Target, a thioredoxin-dependent peroxiredoxin from an Ignavibacteriota bacterium: MVGEVAENFSLNDQDGKTFNLYENLDGSVLLIFYPKDDSPVCTKQLSNYQKELQLLKNSGIKVVGINTNSEKSHRSFCNKLSLEFPLLADKAKSVSRQFNALNIFGINKRKLVFINQNRTIEFEKTVLPNRYVSASQILRLAKQLI

Starting design, a 64-residue minibinder: SRLKRELLANAIMFVYFLKTASPEERKAYLKGIRDIFKELGIKYSDEEDLVKKTYEAVDKAFGQ

Predicted starting complex, target first:
């Protein structure tokens, strides 16, 4: 999908607020597809992104988490980790399927999709579900893309 | 080899899900791992062995 135009979508975040991809591409958007709220690796990953959130924002990167859990689950998870970025509920799985982020069990892969302000997918990276890409590595990858 | 890697990635995902699973979720996740092992022909004796062999198979297939 790298080099392709990302298809638009709308999903609700943990507070019931609608997130529309194209309306948020005044900079870059990093889509974080992750398997499940409250799991140990997801907790570590999203806490790492929250710790470095200001650096990501200063680089023009909006971070958005996506999985198939409910808005209520996301709100609980977000509160536990004090997250200041959206967690989007893809209960219909349509967005996760659109970005090839579903495994054979219909659960999200751990996948990053980086979308620039021209709606173009600049990179994507899938890792084992027991691993994650750190904010430091994301910042290095983004620097290579200008 | 690609199918094997996909199955093993899902198996390790289910192992990590077990750590915070409810009793109902636990049953489903263990079934998922067992079904993957059946497809891959991997024998196991009990739940502890199932988890151990998942880590071993993932390490062999993906390195480290």

The site lay mostly in target loops: Pro35 to Ser39, Asn103 to Asn108, and Leu128 to Asn130, together with the helical Pro40 to Cys42. All structures and outcomes here came from computation, and none from experiment.

Each mutant was compared with the baseline, the best design up to that point. The first baseline was the starting design, which could not be placed reliably on the target.

## Mutant 1: M13R

M13R lowered predicted affinity. It replaced a hydrophobic side chain in binder helix 1 with a positively charged one. Neither version had a dependable pose, so contacts could not explain the decline.

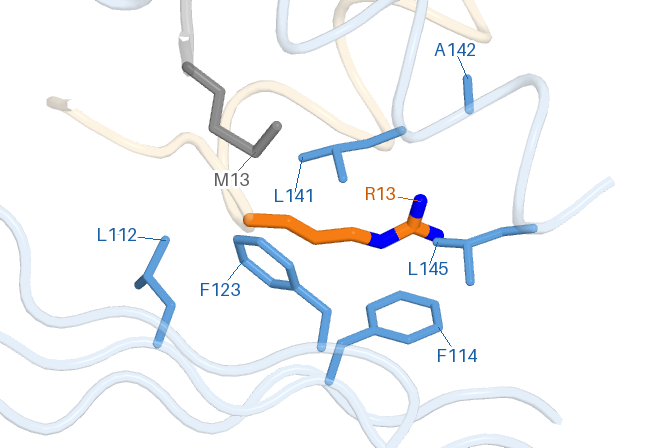
M13R with the old binder laid onto the new pose, showing the old side chain in gray, the new in orange, and target residues including Leu112, Phe114 and Phe123 in blue. Only one of the repeated predictions is pictured each time, with dashes for its possible hydrogen bonds; only those that persist from model to model count as bonds in the text.

## Mutant 2: Y16D

With Y16D, the binder held the target far more firmly in the model. Where the Tyr16 design had no settled position, Asp16 in helix 1 rested against the target's Pro40 and Val41. A small carboxylate may have suited this helix start better than a bulky ring, since such places often expose backbone NH groups. This mutant became the baseline.

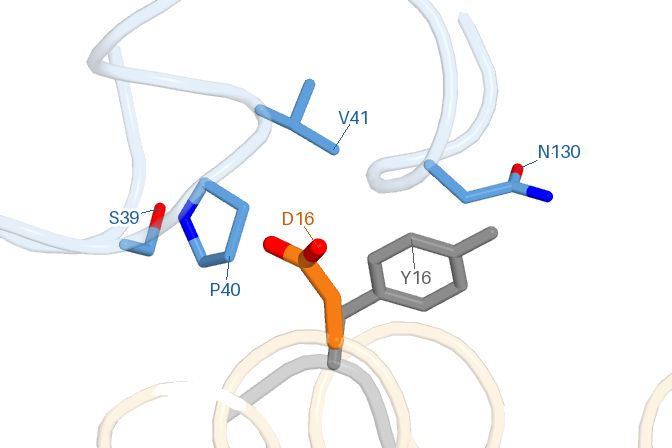
Y16D beside the target's Ser39, Pro40 and Val41.

## Mutant 3: L7F

In summary, L7F was a predicted setback. In helix 1, Phe7 met the target's Ile104 and Phe105, as Leu7 had. Binder Asn10 gained packing with target Asn103, but binder Ile12 and Asp16 lost the target's Pro129 and Pro40, respectively. The ring may have shifted the helix, and it was not kept.

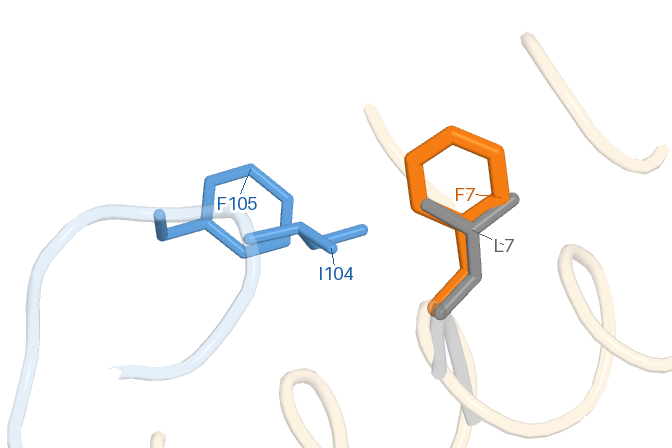
L7F beside the target's Ile104 and Phe105.

## Mutant 4: E6Y

Once E6Y was introduced, the modelled interaction weakened sharply. Glu6 in helix 1 had leaned on target Ile104; Tyr6 also reached Asn103 and hydrogen-bonded to the Ile104 backbone. Binder Phe17 gained target Ile107, but the binder's Leu7, Ile12 and Phe14 lost the target's Phe105, Pro129 and Ile107, respectively. Local gains apparently came at the expense of the wider fit.

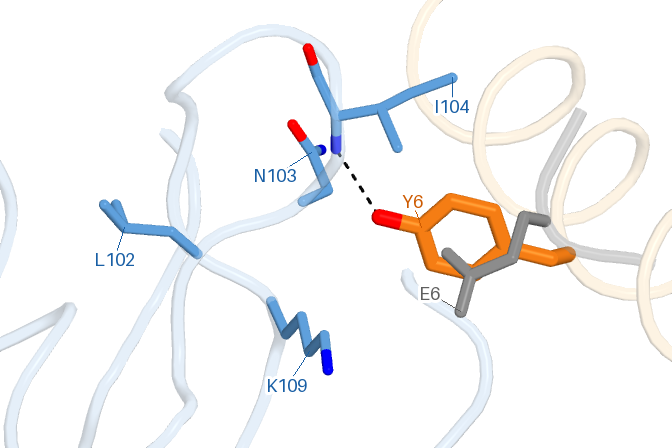
E6Y near the target's Asn103, Ile104 and Lys109.

## Mutant 5: E6Q

E6Q greatly lowered predicted affinity. Glu6 had touched target Ile104, whereas the Gln6 binder had no reliable pose. Glutamine is similar in size but neutral, so both mutations here suggested that the negative charge mattered, although no salt bridge to the target explained why.

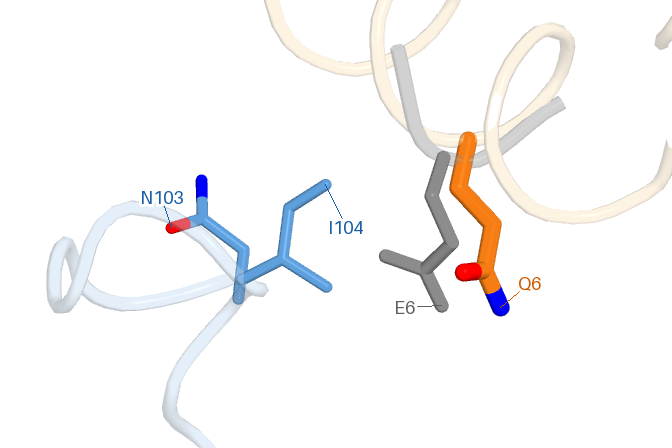
E6Q laid onto the baseline pose, near the target's Asn103 and Ile104.

## Mutant 6: L3F, F14W, F17L

With L3F, F14W and F17L, the binder was predicted to hold the target about as firmly. Along helix 1, Phe3 settled against target Ile104, which Leu3 had only grazed. Trp14 added target Phe105 to the Ile107 contact of Phe14. Leu17 kept the target's Lys36 and Ser39 but lost Pro35. Gains and losses may have cancelled, and the baseline stayed.

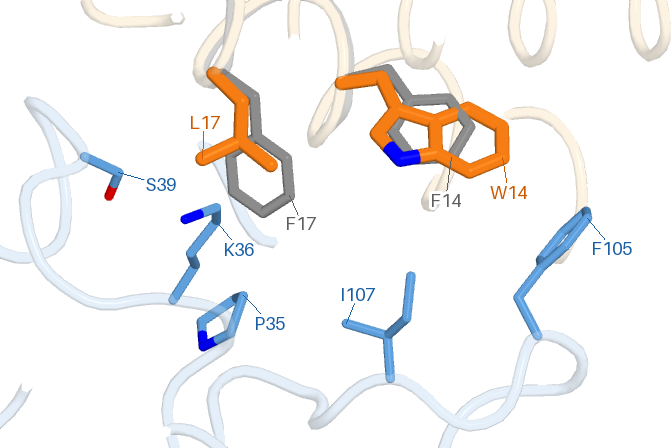
F14W and F17L near the target's Pro35, Lys36, Ser39, Phe105 and Ile107.

## Mutant 7: N10A, M13Y, D35K

Together, N10A, M13Y and D35K were a large predicted setback. In helix 1, Asn10 had hydrogen-bonded to target Asn103 and touched Phe105, while Met13 had nestled among the target's Pro35, Ile107 and Pro129. Asp35 in helix 2 had no lasting contact. The mutant's pose was uncertain. A missing hydrogen bond or a crowding ring could have been responsible, but no mutation was isolated.

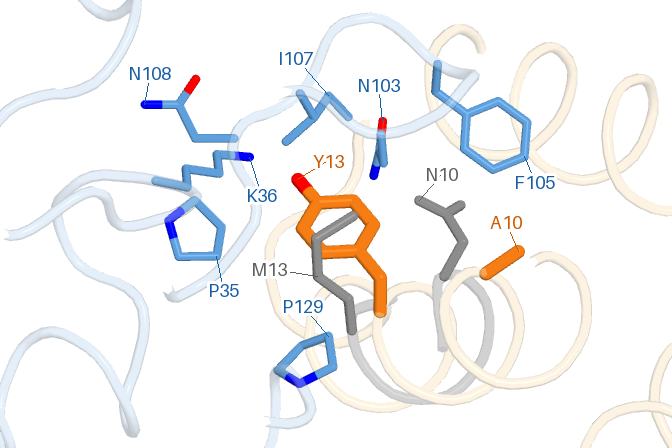
N10A and M13Y near the target's Pro35, Asn103, Phe105, Ile107 and Pro129.

## Mutant 8: F62L

Once F62L was introduced, the computed interaction weakened greatly. Phe62 in helix 3 had lain against target Leu128, and with Leu62 the binder could no longer be placed reliably. Hydrophobic character alone seemed insufficient here.

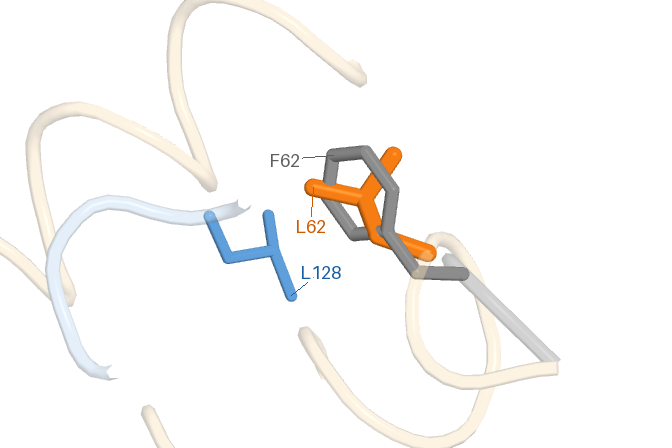
F62L beside the target's Leu128.

## Mutant 9: N10Q

N10Q left predicted affinity about unchanged. Like Asn10, Gln10 hydrogen-bonded to target Asn103 and touched Phe105. The amide apparently did the same job on a longer side chain. The baseline kept Asn10.

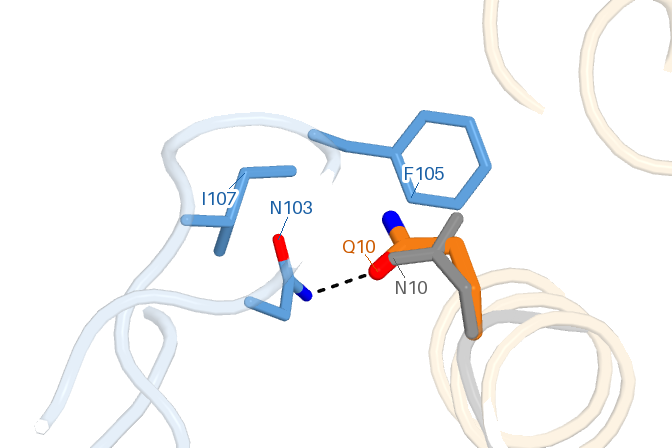
N10Q near the target's Asn103 and Phe105.

## Mutant 10: F62M

With F62M, the binder held the target far less firmly in the model. Replacing the ring that met target Leu128 again left the pose uncertain. Since neither leucine nor flexible methionine could stand in, a broad aromatic face probably mattered, either for that contact or for the binder's own fold.

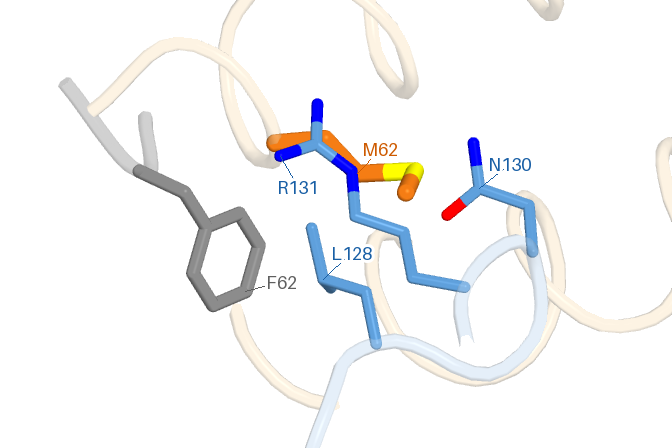
F62M laid onto the baseline pose, near the target's Leu128, Asn130 and Arg131.

## Mutant 11: E25W

E25W amounted to a large predicted setback. Glu25 in helix 2 had formed a salt bridge with target Lys36, and the Trp25 binder had no dependable pose. The cause could have been the lost charge, the added bulk, or both.

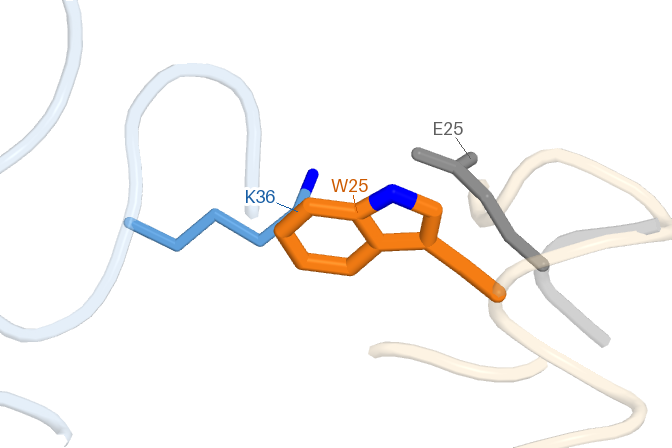
E25W laid onto the baseline pose, near the target's Lys36.

## Mutant 12: A9V

Once A9V was introduced, the modelled interaction weakened sharply. Ala9 in helix 1 had just brushed the target's Leu128 and Pro129. Val9 pressed against Pro129, while binder Asp16 lost target Pro40. Valine's branched side chain, which also favors helices less, may have been too large for this close approach.

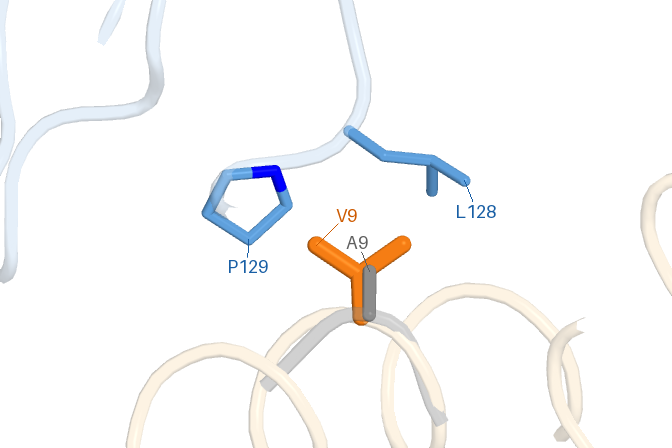
A9V beside the target's Leu128 and Pro129.

## Mutant 13: I36M

I36M kept predicted affinity about the same. Ile36 in helix 2 had touched target Phe105, but Met36 made no lasting contact, and binder Asp16 lost its packing with target Pro40. Neither contact seemed decisive alone. The baseline stayed.

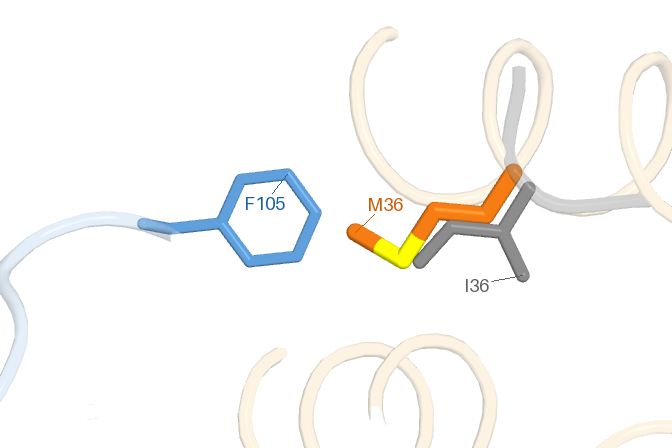
I36M near the target's Phe105.

## Mutant 14: F14M, F17Y, E25Q

With F14M, F17Y and E25Q, the binder was predicted to hold the target far less firmly. Binder Phe14 had met target Ile107, Phe17 had covered the target's Pro35, Lys36 and Ser39, and Glu25 had paired with that lysine. No reliable pose remained. The removed ring, added hydroxyl and neutralized charge could not be judged separately.

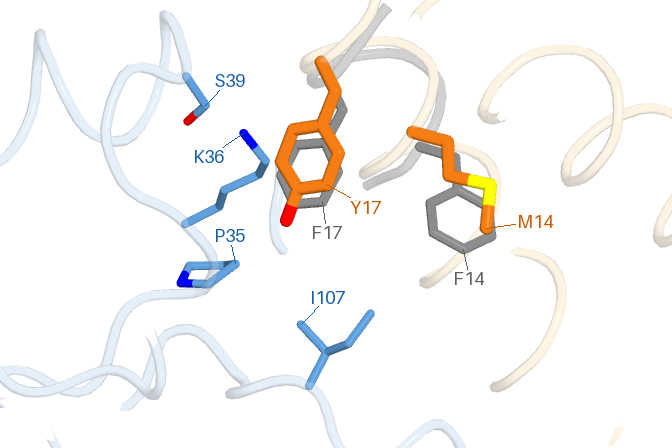
F14M and F17Y near the target's Pro35, Lys36, Ser39 and Ile107.

## Mutant 15: L7E, F62Y, Q64H

The combination of L7E, F62Y and Q64H was a predicted setback. Glu7 gave up the contacts of Leu7 with the target's Ile104 and Phe105, plausibly because a charge suited that hydrophobic patch poorly. Tyr62 kept target Leu128, consistent with an aromatic preference. At the binder's tail, His64 lost the hydrogen bond and packing of Gln64 with target Arg131.

Elsewhere, binder Asn10 gained packing with target Asn103, while binder Glu6 and Ile12 lost the target's Ile104 and Pro129, respectively. No single mutation could be blamed.

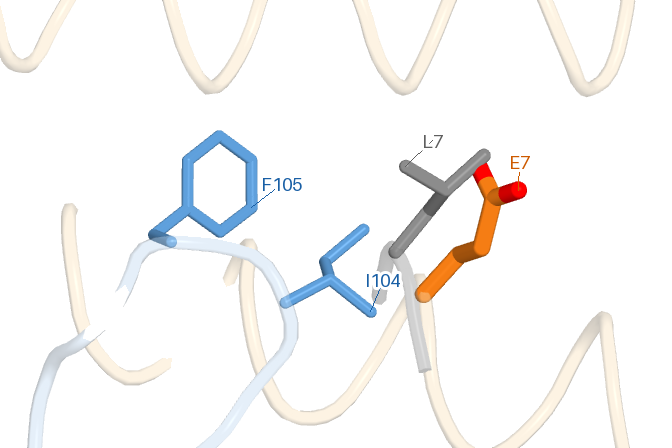
L7E near the target's Ile104 and Phe105.

## Mutant 16: L18V

Once L18V was introduced, the computed interaction strengthened. Neither Leu18 nor Val18 in helix 1 consistently touched the target, so contacts did not explain the gain. The salt bridge from binder Glu25 to target Lys36 even disappeared, suggesting that it was dispensable. This mutant became the baseline.

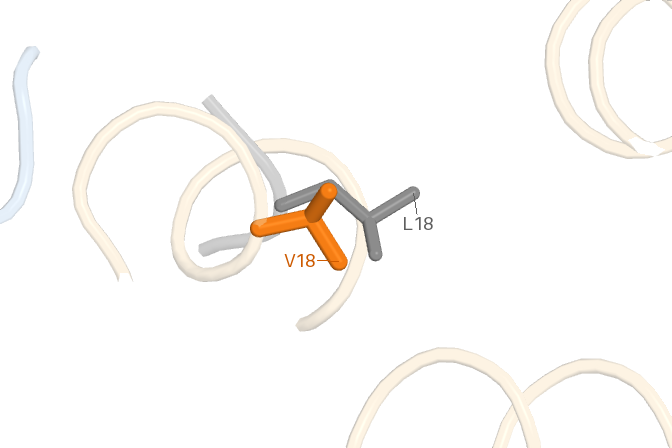
L18V, with no target residue close enough to be drawn.

## Mutant 17: I12L, D16Y, Y29K

I12L, D16Y and Y29K together greatly lowered predicted affinity, leaving the pose uncertain. In this baseline, binder Ile12 had met the target's Pro129 and Asn130, and Tyr29 in helix 2 had lain against target Lys36. Asp16 had touched the target's Pro40 and Val41 and hydrogen-bonded to Ser39 and the Val41 backbone.

Given mutant 2, restoring Tyr16 was the likeliest cause, although Leu12 or repulsion between binder Lys29 and target Lys36 could have contributed.

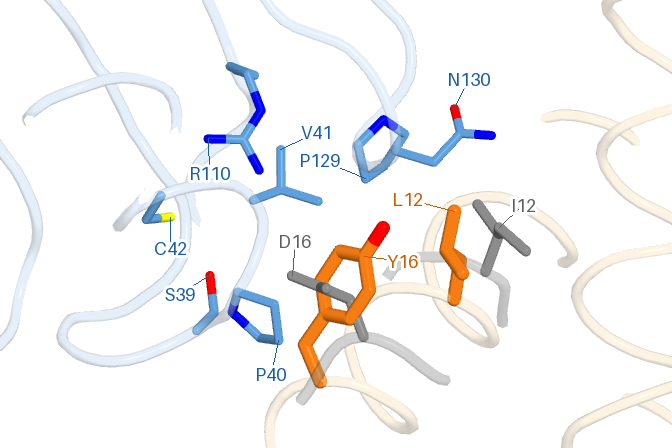
I12L and D16Y near the target's Ser39, Pro40, Val41, Pro129 and Asn130.

## Mutant 18: L7F, F14L, Y55H

With L7F, F14L and Y55H, the binder held the target more firmly in the model. Leu7 had touched only target Phe105 in this baseline, while Phe7 reached Ile104 as well. Leu14 gave up the contact of Phe14 with target Ile107. Position 55 in helix 3 made no lasting contact as either residue.

L7F alone had been a setback on an earlier baseline, so its effect may have depended on the surrounding sequence, or the other mutations may have supplied the gain. All three were kept.

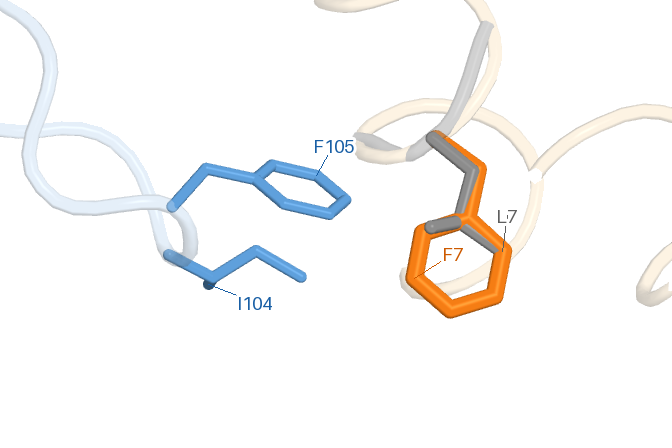
L7F beside the target's Ile104 and Phe105.

## The overall best and its interface

Mutant 18 was the best design, carrying L7F, F14L, Y16D, L18V and Y55H. Its predicted binding far surpassed that of the start, and its modelled interface was well defined.

Final sequence: SRLKREFLANAIMLVDFVKTASPEERKAYLKGIRDIFKELGIKYSDEEDLVKKTHEAVDKAFGQ

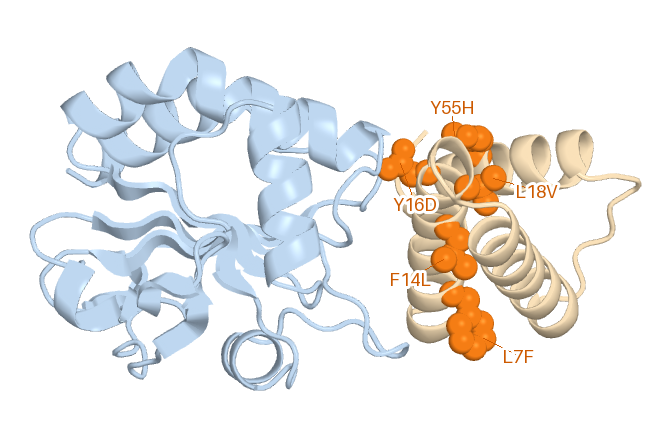
The final complex, with the target pale blue, the binder pale orange, and side chains that differ from the start as orange spheres.

Helix 1 carried most of the interface. Above all, the predictions favored a small acidic residue at binder position 16, where aspartate hydrogen-bonded to the target's Ser39 and Val41 backbone. Nearby, binder Lys19 and Thr20 flanked target Pro40, with Thr20 also bonding to the target's Asp38 backbone.

The favored designs covered the target's loops with hydrophobic side chains: binder position 7 on Ile104 and Phe105, Ile12 on Pro129, Met13 among Pro35, Ile107 and Pro129, and Phe17 by Pro35 and Lys36. Binder Tyr29 also met target Lys36. The predictions further favored glutamate at binder position 6, a small residue at 9, an amide at 10 facing target Asn103, and an aromatic ring at 62 against target Leu128.

They argued against tyrosine at binder position 16, neutral replacements at 6, valine at 9, arginine at 13, tryptophan at 25, and leucine or methionine at 62. Extra contact at one position was no guarantee of better predicted binding, particularly when the rest of helix 1 lost its fit.